Designing a minibinder for a Rikenellaceae Nif11 domain/cupin domain protein

How can a helical binder cover a largely hydrophobic stretch of beta strands, where bulky aromatic rings mix with small aliphatic side chains, while also accommodating a loop and a few charges? That is the problem posed by this site on a Nif11 domain/cupin domain protein from Rikenellaceae.

Target sequence: MGNLFDKRGIVPPASTQEEGREAFDTLLSAFLPAGQPVRVERIMSFGQENGEWYDQAWDEWVMVARGEAVLEWEDGRTTELEAGDYLLIGAHRRHRVLRTSFDCVWLAVHLGGAGVSDSAYR

The binder has 67 residues and meets the site with two helices.

Starting sequence: SEKEKRLEKFIGEIAKGVKKQLFERFMKIQAPNGVSKEDEEQIKKLVDKIGEVIVSLLREELIERLQ

Modelled complex:
């Protein structure tokens, strides 16, 4: 029995990119008809705390597939997510990952943006 | 098992809702450039493919972890 997660998750480096307490795996890359990129990532977070603030020029749809996470918004409100929860982060809505469980797995869809390259430079 | 079948149905319903949300948002992103029928079909195919990824990941986390 193969486990797609195990083959591409935290184990060998060839297709996995790591930044601090996160690992990123690109699951799909595509373009909208007008040429804007679309990227689907699996993100594994290992107890992230007080993450950096992001102001992205594109929409990002995220869900938590395992574990739990807390997003913090510019106005100080928070959104708690557990497995199965999802939401859309609109372009230029400032946010950060306030914290995650040690086994947190996200699925992120970057709608009109490059995704991993922005995360990789922070 | 019946529990696994119910979880598969639940995963399907989640994916259906998410695909609708993604499709609407992709159409909104494309709209300033005009949306031909061909553009709409390309977007629909992309959303369907993303839905397949979502189902696969959710199945892995919710069903394949059952004992």
């Amino acid at each position: 029995m193969g486990n797609l997660f195990d083959k591409r998750g935290i184990v060998p480096p060839a297709s996995t990119q790591e930044e601090g307490r996160e690992a990123f795996d690109t699951l799909l890359s595509a373009f909208l008809p007008a040429g804007q990129p679309v990227r689907v990532e699996r993100i594994m977070s290992f107890g992230q705390e007080n993450g950096e603030w992001y102001d992205q020029a594109w929409d990002e749809w995220v869900m938590v597939a395992r574990g739990e996470a807390v997003l913090e918004w510019e106005d100080g409100r928070t959104t708690e997510l557990e497995a199965g929860d999802y939401l859309l982060i609109g372009a230029h809505r400032r946010h950060r990952v306030l914290r995650t469980s040690f086994d947190c797995v996200w699925l992120a869809v970057h709608l009109g943006g490059a995704g991993v390259s922005d995360s990789a430079y922070r | 098992s019946e529990k696994e079948k119910r979880l598969e149905k639940f995963i399907g319903e989640i994916a259906k809702g998410v695909k609708k949300q993604l499709f609407e948002r992709f159409m909104k992103i494309q709209a300033p450039n005009g949306v031909s029928k061909e553009d709409e079909e390309q977007i629909k195919k992309l959303v369907d493919k993303i839905g397949e990824v979502i189902v696969s990941l959710l199945r892995e986390e919710l069903i394949e972890r059952l004992q």

All structures and outcomes here are computed, not measured, with each effect resting on how a model rates the predicted interface.

1. What does Ile54Phe do in the binder's second helix? It leaves the ranking about the same. Isoleucine touches target Trp61 and Leu107, whereas phenylalanine touches Met63 and Leu107, and binder Gln21 gains contact with target Tyr86. The ring seems to exchange one hydrophobic partner for another of similar value, and the starting design remains the best design so far.

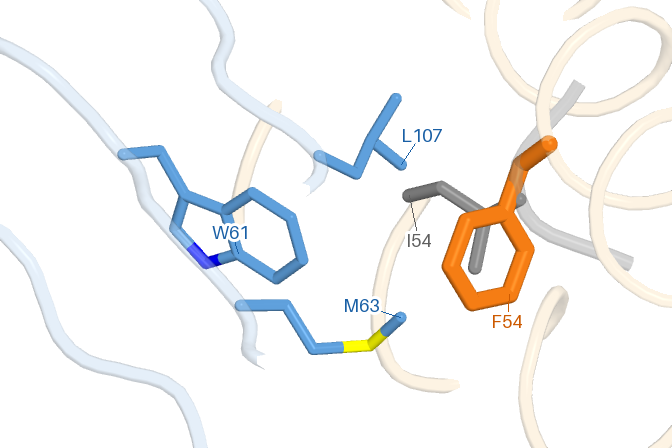
Ile54Phe is shown beside target Trp61, Met63 and Leu107, with the old side chain gray, the new one orange and the target's residues blue. The close-ups each come from a single predicted structure, whose polar contacts are dashed; some don't hold up in repeat predictions, and the text doesn't count them.

2. How does Gln42Lys, also in the second helix, fare? Predicted binding is essentially unchanged. Both side chains rest against target Pro33, and the added positive charge finds no salt bridge. The methylene groups of either residue probably serve equally well against the proline ring. Gln42 stays.

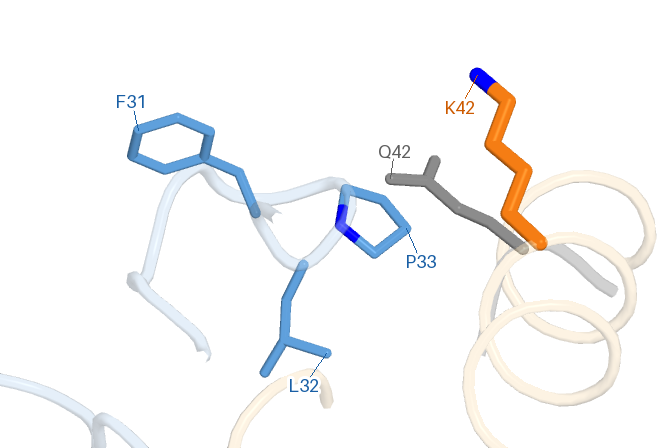
Gln42Lys is shown with target Phe31, Leu32 and Pro33.

3. What follows from Asn33Tyr in the first helix? The variant is predicted to bind better. Tyrosine contacts the same target loop residue as asparagine, Ala34, so no new partner explains the gain. Its broad ring may cover the alanine more fully. Asn33Tyr is carried forward.

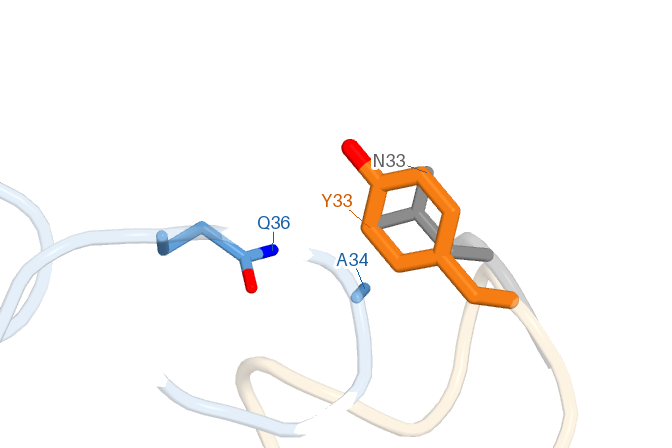
Asn33Tyr is shown near target Ala34 and Gln36.

4. How does the second helix take to Ile43Glu? The mutation is predicted to impair binding. Glutamate still meets target Pro33, but brings a carboxylate to a nonpolar ring, probably at a cost in lost hydration. Binder Gln30 gains contact with target Leu32 and a hydrogen bond to Gln36, while binder Gln42 leaves target Pro33 and binder Glu60 loses a salt bridge to target Arg42. Ile43 is retained.

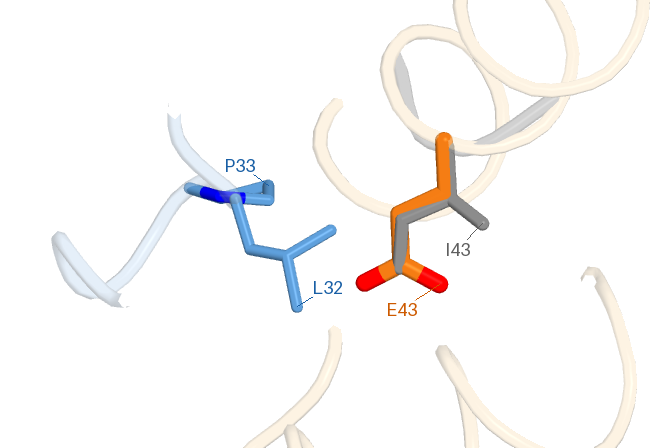
Ile43Glu is shown with target Leu32 and Pro33, the old binder overlaid on the new pose.

5. What is the effect of Ile29Asp in the first helix? It ranks worse than the best design so far. Isoleucine lies against target Leu32, Gln36 and Leu111. Aspartate gives up that packing and, although it makes a backbone hydrogen bond to Gln36, sits near the negative charge of target Asp59. Lost hydrophobic contact and repulsion are both plausible causes. Farther away, binder Glu60 and Glu61 lose their respective interactions with target Arg42 and Val105. Ile29 stays.

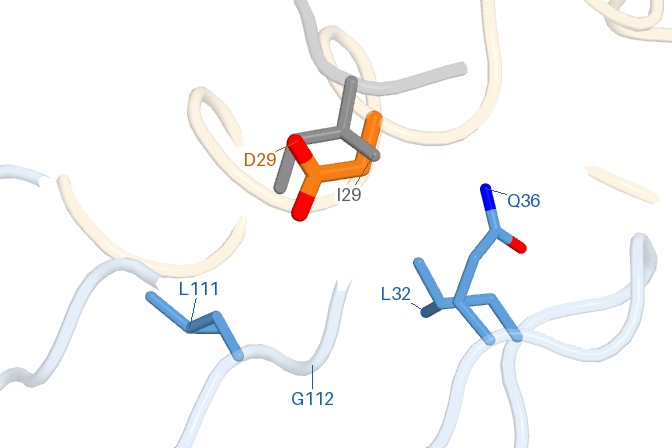
Ile29Asp is shown among target Leu32, Gln36, Leu111 and Gly112.

6. Where does Phe26Met, in the same helix, rank? It ranks better. Phenylalanine contacts target Leu32, Val38 and Leu111; methionine keeps only the leucines, while binder Arg25 gains contact with target Leu88. A flexible hydrophobic chain may fit here more easily than a rigid ring, letting its neighbor settle against the target. Phe26Met joins Asn33Tyr in the best design so far.

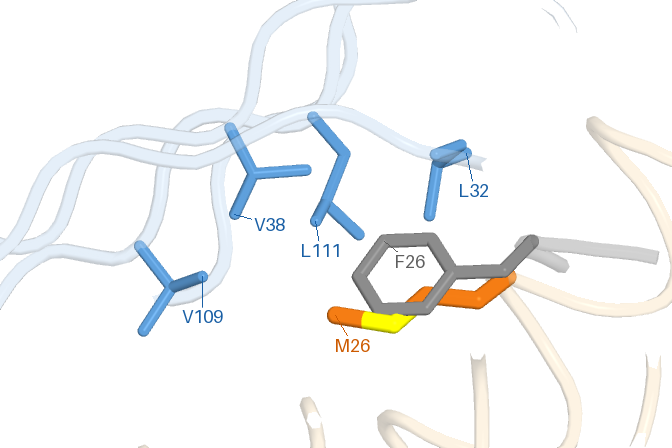
Phe26Met is shown with target Leu32, Val38, Val109 and Leu111.

7. What comes of Val53Ile in the second helix? It is predicted to be harmless, with no clear benefit. The longer side chain keeps target Leu27 and also reaches Leu28, and binder Ile54 picks up target Met63. These extra contacts apparently add little, and Val53 is kept.

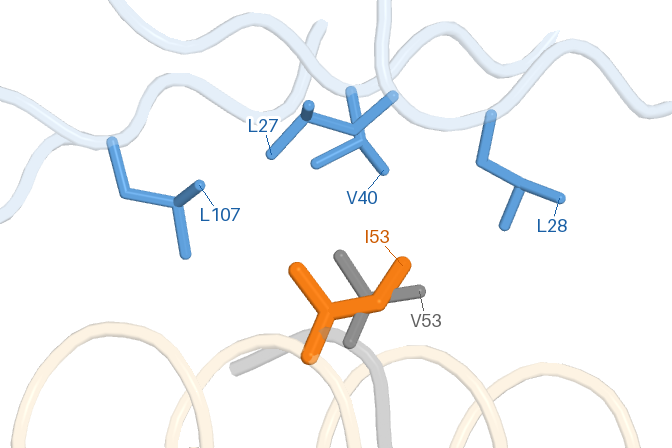
Val53Ile is shown beside target Leu27, Leu28, Val40 and Leu107.

8. How does Glu61Leu, late in the second helix, compare? It ranks about level with the best design so far. In that design, glutamate forms a salt bridge with target Arg42 and touches Ala65 and Val105. Leucine instead rests against target Ala65 and Arg66. Either the salt bridge is worth little, as is common near solvent, or the new packing offsets its loss. Glu61 remains.

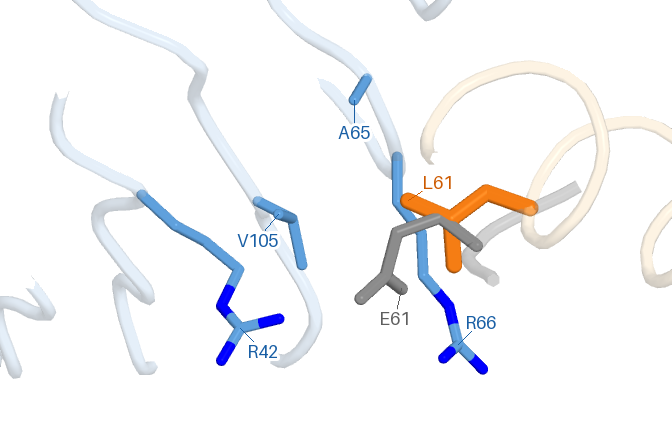
Glu61Leu is shown with target Arg42, Ala65, Arg66 and Val105.

9. What happens with Val18Ala in the first helix? The design is predicted to bind far better. Alanine keeps valine's contacts with target Trp61 and Tyr86 and adds a backbone hydrogen bond to Tyr86. In the second helix, binder Val53, Ile54 and Leu57 gain target Leu107, Met63 and Val105, respectively, although binder Lys49 loses target Leu28. The smaller side chain plausibly lets both helices sit closer to the strands, and alanine also favors helix formation more than valine does. Val18Ala is carried forward.

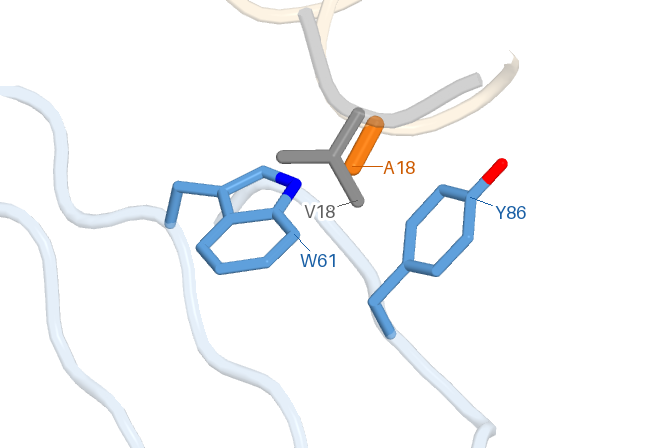
Val18Ala is shown against target Trp61 and Tyr86.

10. How does Ile14Arg, a helical turn earlier, fare? Predicted binding holds steady. Arginine preserves isoleucine's contacts with target Gly84 and Tyr86 and adds a hydrogen bond to the Gly84 backbone; binder Phe10 also reaches that glycine. Arginine's flexible hydrocarbon stem seems able to stand in for isoleucine, without a net gain from the new bond. Ile14 stays.

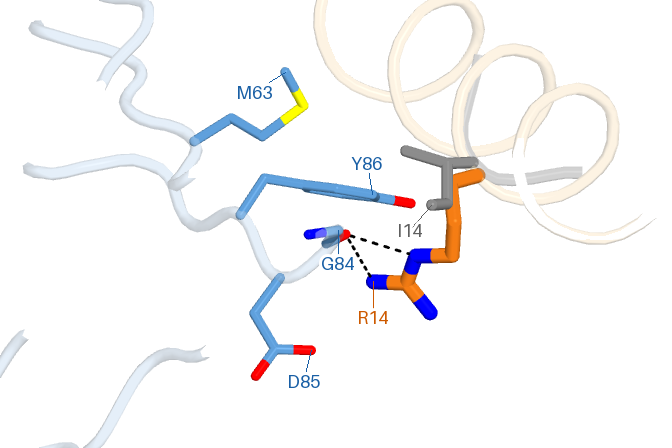
Ile14Arg is shown with target Met63, Gly84, Asp85 and Tyr86.

11. What does Leu58Val do in the second helix? It is predicted to be harmful. Leucine spans target Met63 and Ala65, whereas the shorter valine reaches only Met63. On the other helix, binder Ala18 loses both its packing and its backbone hydrogen bond with target Tyr86, suggesting that the leucine helps seat the binder as a whole. Leu58 is retained.

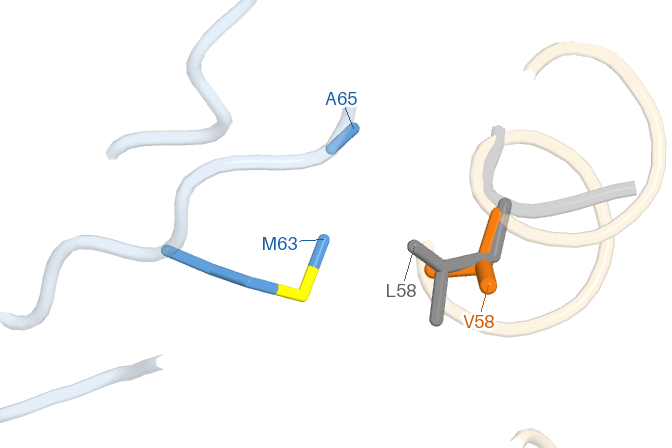
Leu58Val is shown beside target Met63 and Ala65.

12. And the same exchange next door, Leu57Val? The ranking hardly moves. Leucine lies against target Ala65, Val105 and Leu107, while valine only grazes target Leu27, Arg42, Ala65 and Leu107. The contacts do not explain why this looser fit is tolerated. The best design so far keeps Leu57.

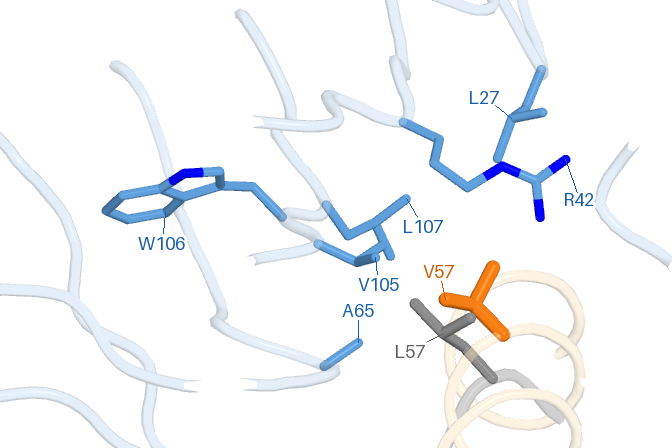
Leu57Val is shown among target Leu27, Arg42, Ala65, Val105, Trp106 and Leu107.

13. What is the effect of Ile14Pro in the first helix? This variant is predicted to bind worse. Proline makes only glancing contact with target Gly84 and Tyr86, which isoleucine and arginine both cover. It also lacks the backbone amide hydrogen that helps hold a helix together, so short reach and local distortion may both contribute. A new salt bridge from binder Glu64 to target Arg66 does not make up the difference, and the mutation is dropped.

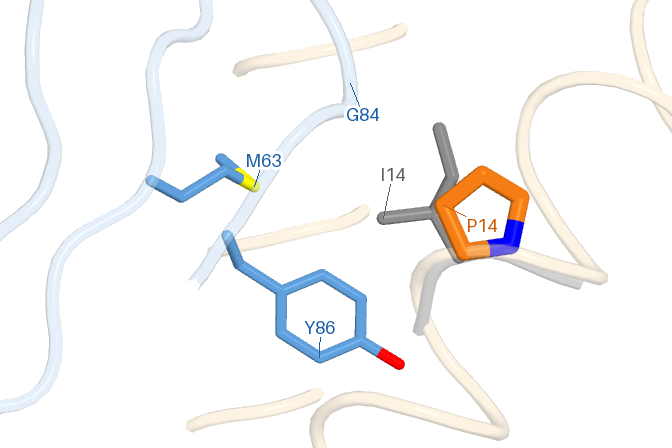
Ile14Pro is shown near target Met63, Gly84 and Tyr86.

14. Where does Asp39Ala, early in the second helix, rank? It ranks about the same. Alanine touches target Pro33 just as aspartate does, which suggests that this contact needs no carboxylate. Binder Glu61 loses contact with target Val105 at no evident cost. Asp39 is kept.

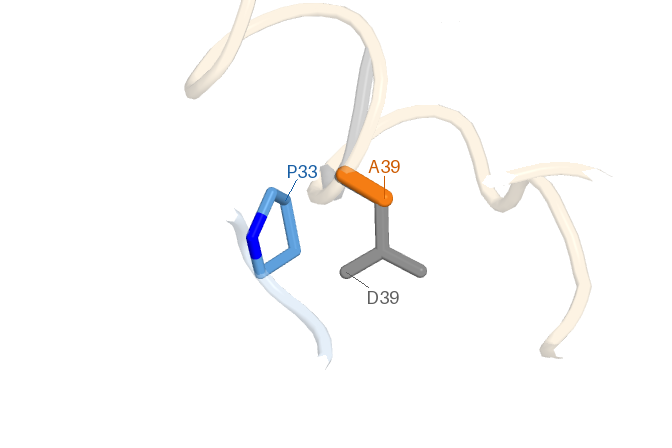
Asp39Ala is shown with target Pro33.

15. How does the first helix take to Ile14Phe? The mutation is predicted to impair binding. The ring keeps target Gly84 and Tyr86 and adds Met63, and binder Lys49 regains target Leu28. However, binder Ala18 loses its packing and hydrogen bond with target Tyr86, and binder Arg25 loses packing against target Asp59. Unlike compact isoleucine or flexible arginine, a rigid ring may prop the helix away from the surface. Ile14 remains.

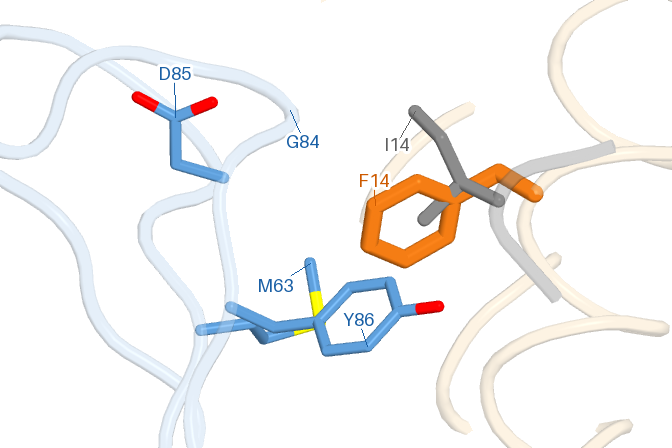
Ile14Phe is shown with target Met63, Gly84, Asp85 and Tyr86.

16. What comes of Leu22Pro, also in the first helix? It ranks far worse. Leucine sits against target Trp61 and Val109, but the proline variant cannot be placed reliably on the target, so its contacts are unknown. Proline probably both disrupts the helix and removes a central hydrophobic contact. Leu22 stays.

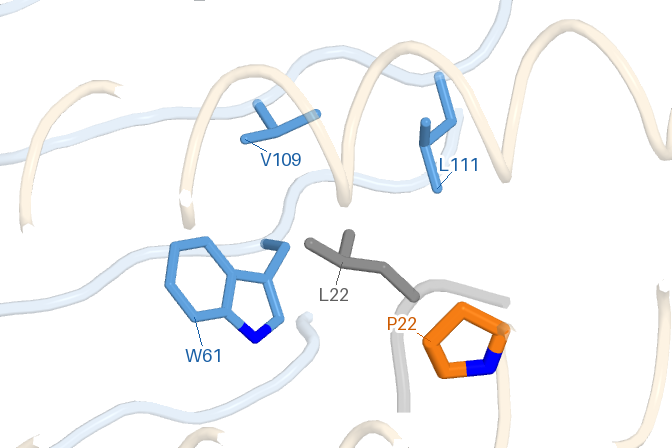
Leu22Pro is shown with target Trp61, Val109 and Leu111, the variant overlaid on the earlier design's pose.

Which design ranks best overall? It is Val18Ala+Phe26Met+Asn33Tyr, which is predicted to bind far better than the starting design and has a confidently modelled interface.

Final sequence: SEKEKRLEKFIGEIAKGAKKQLFERMMKIQAPYGVSKEDEEQIKKLVDKIGEVIVSLLREELIERLQ

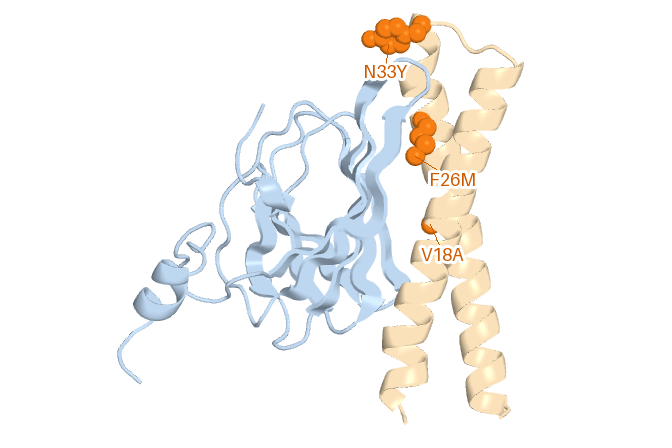
The whole final complex is shown with the target pale blue, the binder pale orange and the side chains of Val18Ala+Phe26Met+Asn33Tyr as orange spheres.

What does this target want from a binder? The predictions favor a close, mostly hydrophobic fit from both helices. On the first, they favor a small alanine at position 18 against target Trp61 and Tyr86, flanked by isoleucine or arginine at 14 and leucine at 22. Flexible Met26 and hydrophobic Ile29 cover target Leu32 and Leu111, and tyrosine is preferred to asparagine at binder position 33, beside the target loop. Binder Gln21, Arg25 and Gln30 supply modelled polar links to target Trp61, Asp59 and the Ala34 backbone, though no trial tests them.

On the second helix, the predictions favor nonpolar Ile43 against target Pro33 and the reach of Leu58 across target Met63 and Ala65. Binder Leu46 and Ile50 add untested hydrophobic contacts, while positions 39, 42, 53, 54, 57 and 61 each tolerate the one alternative tried. The changes to avoid in the binder are acidic residues at 29 and 43, proline at 14 or 22, a shorter side chain at 58, and phenylalanine at 14 or valine at 18, either of which may keep the first helix from settling against target Tyr86.